Scientist: Which surface of the tail terminator protein does this 82-residue minibinder cover?

Target: MRLDDPQATTALRQLLLKLVEGIPISTQLPREVTVPRIRIERVGGKDENRVTASPRFAIQIYAADGPAAERITGQLALALLEGEWPGTRTAAGHRLRGWEEESVMSFPDPDRTDLARWQILGRLRISKLRPA

Starting binder: SEVIRILKELAKLVKDEKKIAAKLRKFIKKYGKSGSSSGGGGLYSKKDRDAIILALAMALDAKYDPEVDRLANKAVKLLEAQ

Colleague: An arginine-rich patch of strands and loops, which it meets with helices 3 and 4 and the loop between them. All structures and binding effects here are inferred by computation, not observed.

Scientist: Binder E80, in helix 4, rests against target N49 and R50 and hydrogen-bonds to the R50 backbone. Does E80S increase predicted binding, decrease it or leave it unchanged?

Colleague: It decreases it, so the starting design remains the incumbent. Serine touches only R50, probably being too short for the backbone bond.

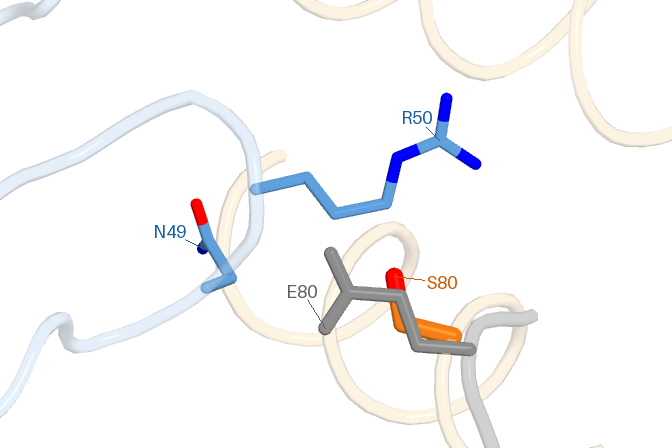
E80S beside target N49 and R50, with the old side chain gray, the new one orange and target residues blue. Only one of the repeated predictions is pictured each time, with dashes for its possible hydrogen bonds; the description keeps to bonds found in a majority of the models.

Scientist: Binder L54, in helix 3, grazes target L129. Where does L54F land relative to the incumbent?

Colleague: Above it in the predictions, so this candidate takes over. The ring lies against target M1 and L129, plausibly covering more hydrophobic surface. Binder D61 and D69 also gain salt bridges to target R95 and R97, respectively.

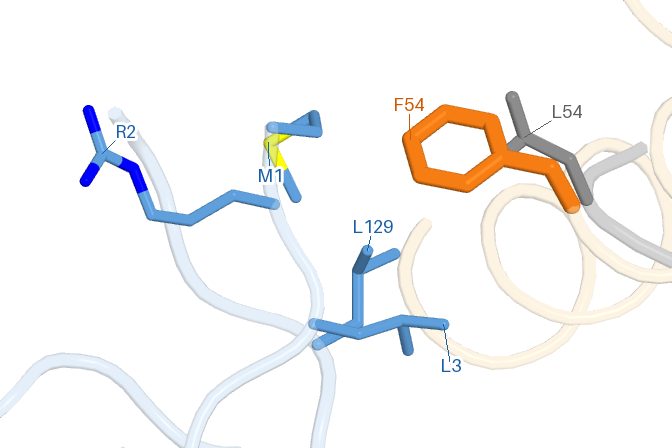
L54F beside target M1, L3 and L129.

Scientist: Binder D50, in helix 3, forms a salt bridge with target R50. Does D50K leave affinity intact?

Colleague: No, predicted affinity drops. Lysine finds no lasting contact, presumably because it faces another positive charge.

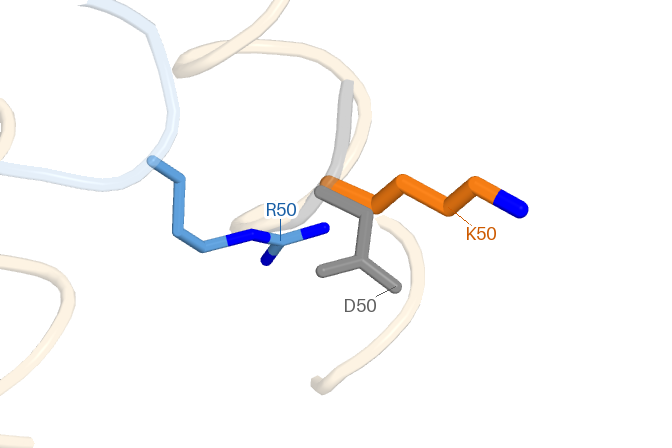
D50K beside target R50.

Scientist: Binder I53, in helix 3, leans on target R50. Would I53E help or hurt?

Colleague: It is predicted to hurt badly. Glutamate keeps that contact and adds a salt bridge to R50, while binder Y64 loses its packing against target R97. The charge pair may not repay the cost of partly burying a carboxylate.

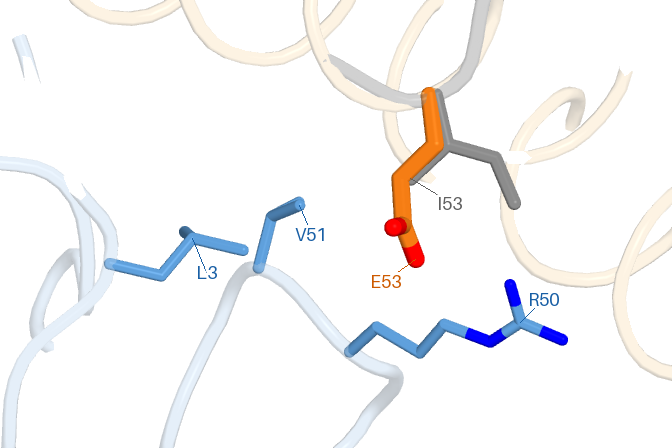
I53E beside target L3, R50 and V51.

Scientist: At that same contact with target R50, is I53Q an upgrade or a downgrade?

Colleague: A large predicted downgrade. Glutamine touches and hydrogen-bonds to R50, but binder D69 loses its bridge to target R97. Both polar swaps suggest that this spot prefers a hydrophobic side chain.

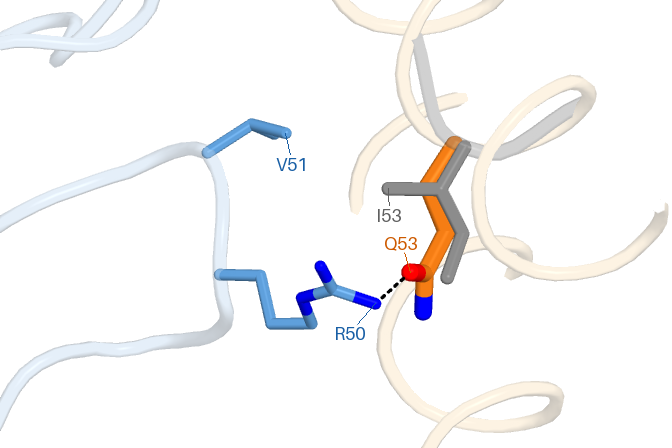
I53Q beside target R50 and V51.

Scientist: Binder Y64, in the loop, lies against target P86, G87 and R97 and hydrogen-bonds to the R97 backbone. Is binding with Y64D increased, decreased or unchanged?

Colleague: About unchanged, as computed, and the incumbent stays. Aspartate only brushes P86 and G87, while binder L60 gains a backbone hydrogen bond to target R97. That bond, or negative charge near arginines, may offset the lost packing.

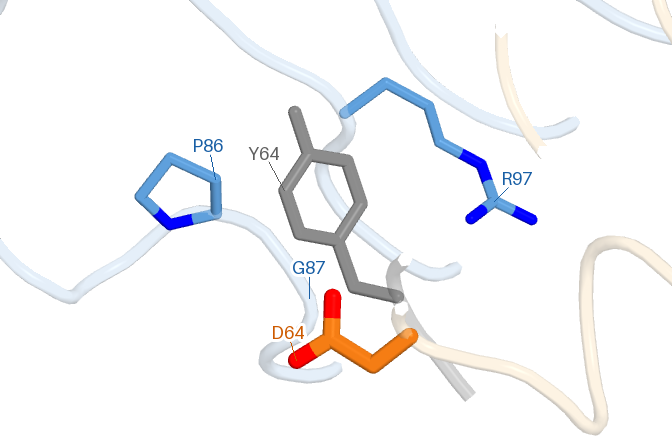
Y64D beside target P86, G87 and R97.

Scientist: Where does Y64R, replacing the same ring, land against the incumbent?

Colleague: Below it, by prediction. Arginine touches target P86 and G87 and bonds to the P86 backbone, but leaves R97. Binder D61 also loses target M1, and binder D69 its bridge to R97. Positive charge probably suits this neighborhood poorly.

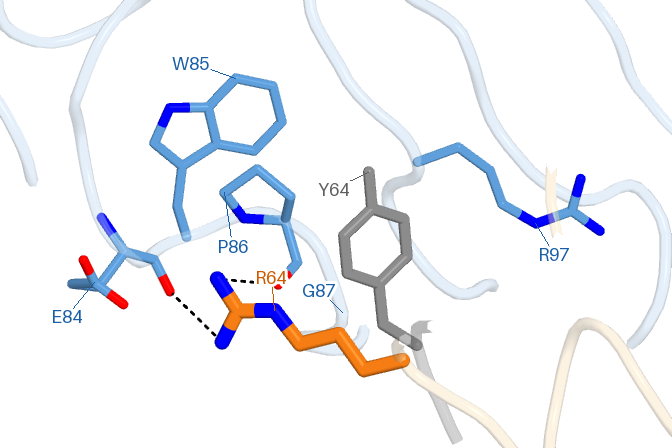
Y64R beside target W85, P86, G87 and R97.

Scientist: Binder N73, in helix 4, hydrogen-bonds to target N49 and T52, including a backbone bond with N49. Does affinity survive N73H intact?

Colleague: No, modelled affinity falls sharply. Histidine bonds to target T52 and R125 but not N49, and binder I53, Y64 and V76 all lose packing. The larger ring seems to unsettle the wider interface.

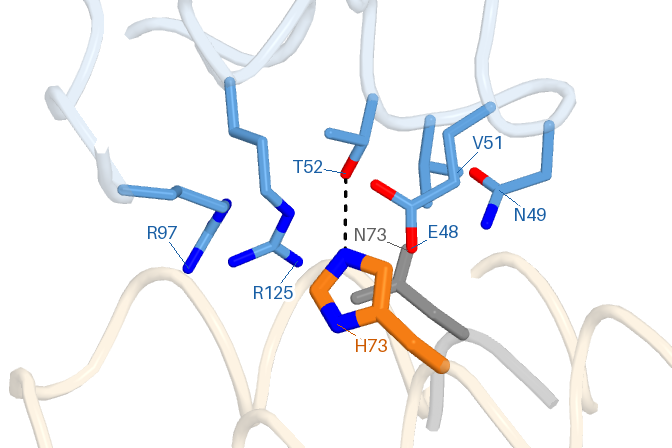
N73H beside target N49, T52 and R125.

Scientist: Binder A57, in helix 3, sits against target V51 and L129. Would A57L help or hurt?

Colleague: Hurt, and greatly, in the predictions. No reliable bound arrangement emerges, so there are no contacts to interpret. Leucine may simply not fit.

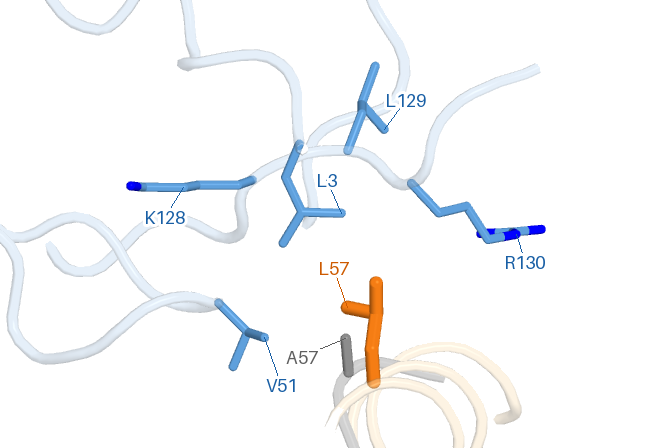
A57L beside target L3, V51 and L129.

Scientist: Binder D61, in helix 3, touches target M1 and L129, forms salt bridges with R89 and R95, and has a backbone bond with R95. Is D61M an upgrade or a downgrade?

Colleague: A steep computed downgrade. Methionine extends the packing to target R130 and P131, and extra backbone bonds form, but the salt bridges vanish. The added contact apparently cannot replace them.

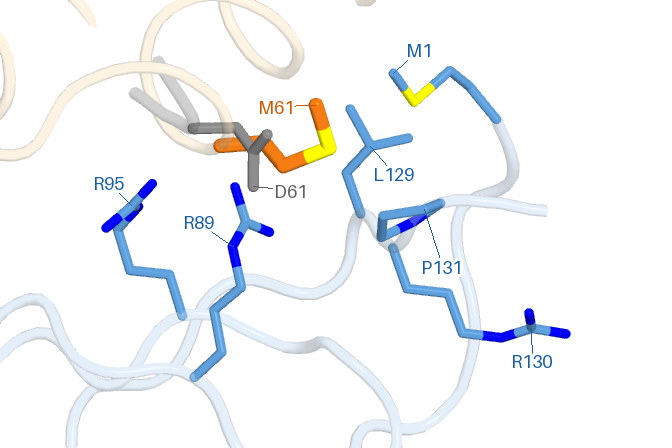
D61M beside target R89, R95, R130 and P131.

Scientist: N73L replaces the binder's hydrogen-bonding partner for target N49 and T52. Does binding rise, fall or hold?

Colleague: Predicted binding falls a long way, and the candidate cannot be placed with confidence. Leucine is near asparagine in size, which points to the missing polar amide.

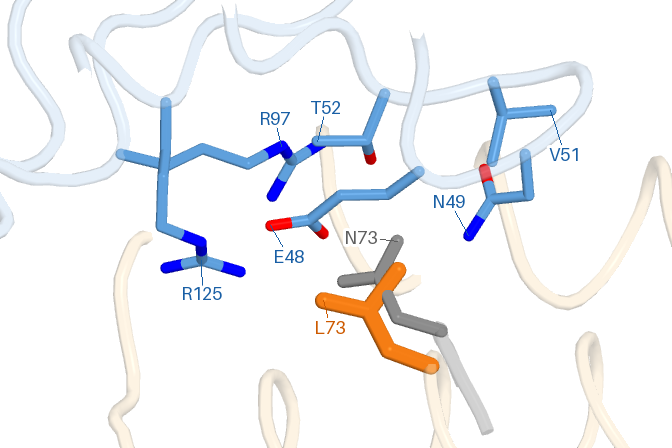
N73L beside target N49, V51 and T52.

Scientist: Binder L60, in helix 3, rests on target R97. Where does L60Y stand against the incumbent?

Colleague: Far below it, as modelled. Tyrosine contacts target R95, R97 and S127 and hydrogen-bonds to R97. However, binder F54 loses target M1, binder Y64 its packing on R97, and binder N73 its backbone bond with target N49. The bulk may lever these contacts apart.

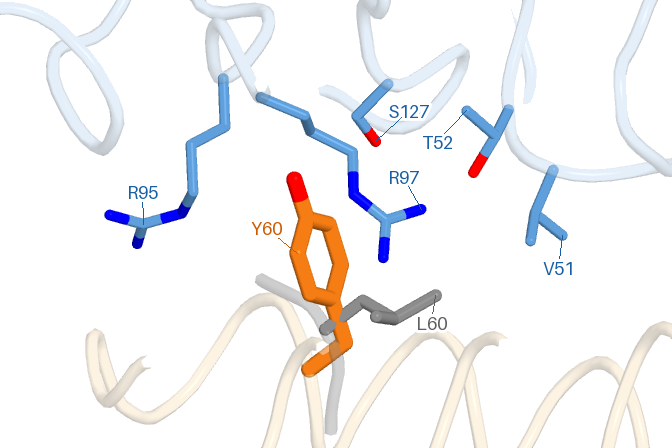
L60Y beside target R95, R97 and S127.

Scientist: Does D61L, at the binder aspartate that bridges target R89 and R95, preserve affinity?

Colleague: No, expected affinity drops. Leucine touches target M1, R89, L129, R130 and P131 and makes backbone bonds. As with methionine, the lost charge is the likely cost.

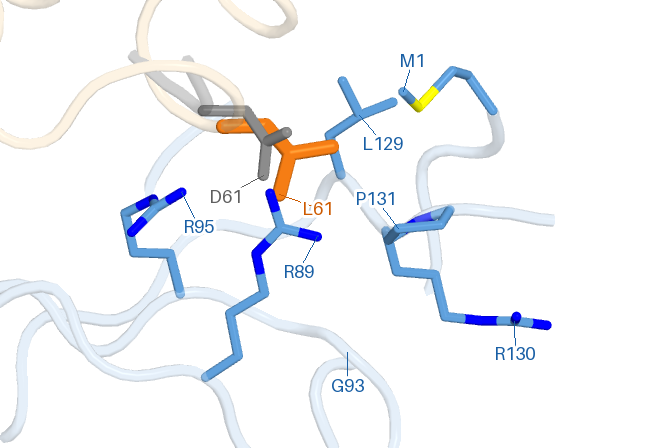
D61L beside target M1, R89, R95 and L129.

Scientist: Would N73F help or hurt, where the binder's asparagine bonds to target N49 and T52?

Colleague: It is expected to hurt severely, and no trustworthy complex emerges. Phenylalanine is bulky and cannot make the amide's bonds, either of which could be responsible.

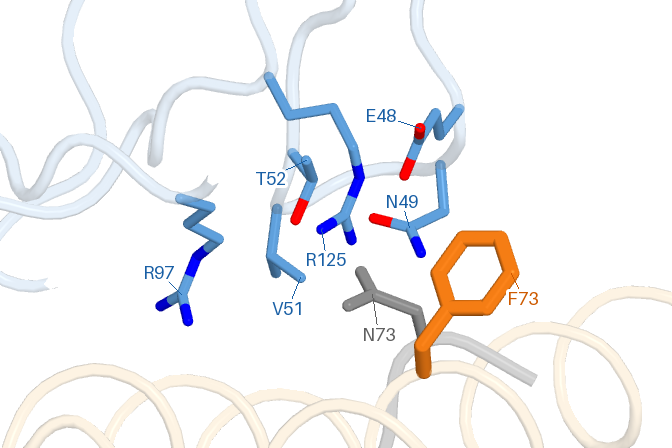
N73F beside target N49, T52 and R97.

Scientist: Binder K77, in helix 4, skims target E48 and N49. Is K77P a step up or down?

Colleague: A predicted step down. Proline settles against N49, but binder D69 loses its bridge to target R97, binder N73 its backbone bond with target N49, and binder V76 its contact with target V51. Proline probably distorts the helix carrying them.

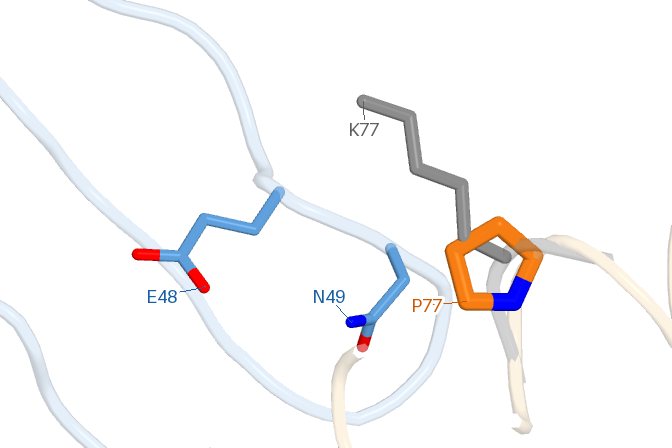
K77P beside target E48 and N49.

Scientist: Y64F removes the hydroxyl from the binder ring lying on target P86, G87 and R97. Is binding increased, decreased or unchanged?

Colleague: Predicted binding increases, making this candidate the incumbent. Phenylalanine keeps the packing without tyrosine's bond to the R97 backbone, and binder L60 gains a backbone bond to R97. Aspartate allows that gain too, so the advantage may lie in combining it with a ring.

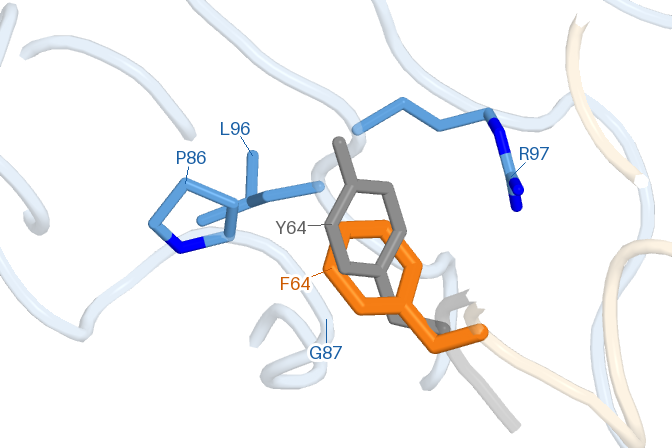
Y64F beside target P86, G87, L96 and R97.

Scientist: Binder N73 still bonds to target N49 and T52. Where does N73V land relative to the new incumbent?

Colleague: Far below it in predicted binding. Valine makes only glancing contact with target E48, N49, R97 and R125, and binder L60 loses its backbone bond. Even a small replacement suffers, again implicating the amide.

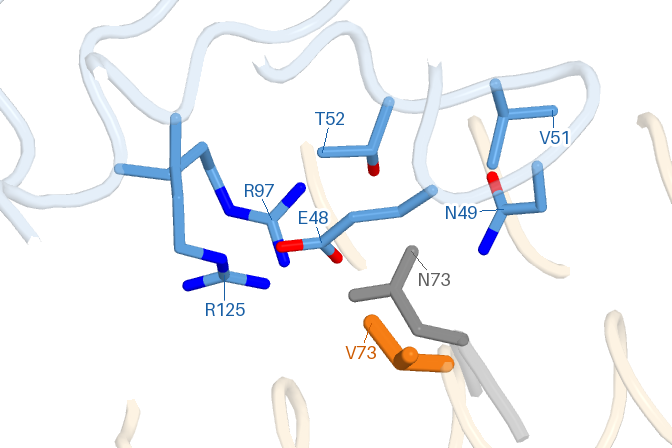
N73V beside target E48, N49, R97 and R125.

Scientist: Which design comes out best overall?

Colleague: The one carrying L54F and Y64F, which is predicted to bind far better than the start and has a confidently modelled interface.

Final binder: SEVIRILKELAKLVKDEKKIAAKLRKFIKKYGKSGSSSGGGGLYSKKDRDAIIFALAMALDAKFDPEVDRLANKAVKLLEAQ

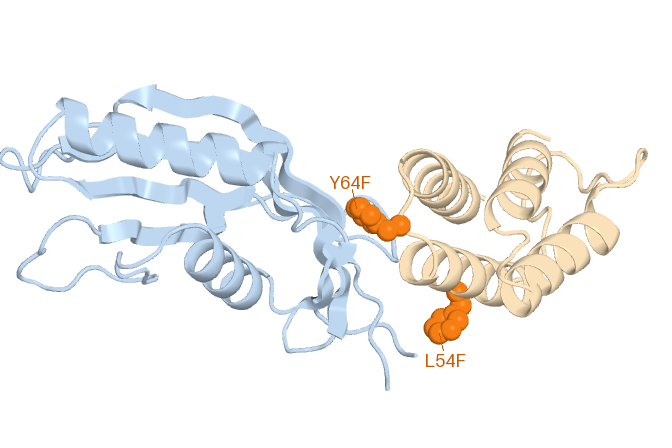
The final complex, with the target pale blue, the binder pale orange, and the L54F and Y64F side chains as orange spheres.

Scientist: What does this target want from a binder?

Colleague: The predictions favor acids facing its arginines: binder D50 for target R50, D61 for R89 and R95, and D69 for R97 and R125. Along the target loop from N49 to T52, they favor the hydrogen bonds of binder N73 and E80, and every replacement tried for N73 is very costly. For packing, they favor phenylalanine at binder positions 54 and 64, hydrophobic I53, small A57 and medium-sized L60.

They disfavor positive charge at binder positions 50 and 64, polar side chains at 53, extra bulk at 57 and 60, hydrophobic replacements at 61, and proline at 77. A new contact is worth having only when weighed against what the rest of the interface loses.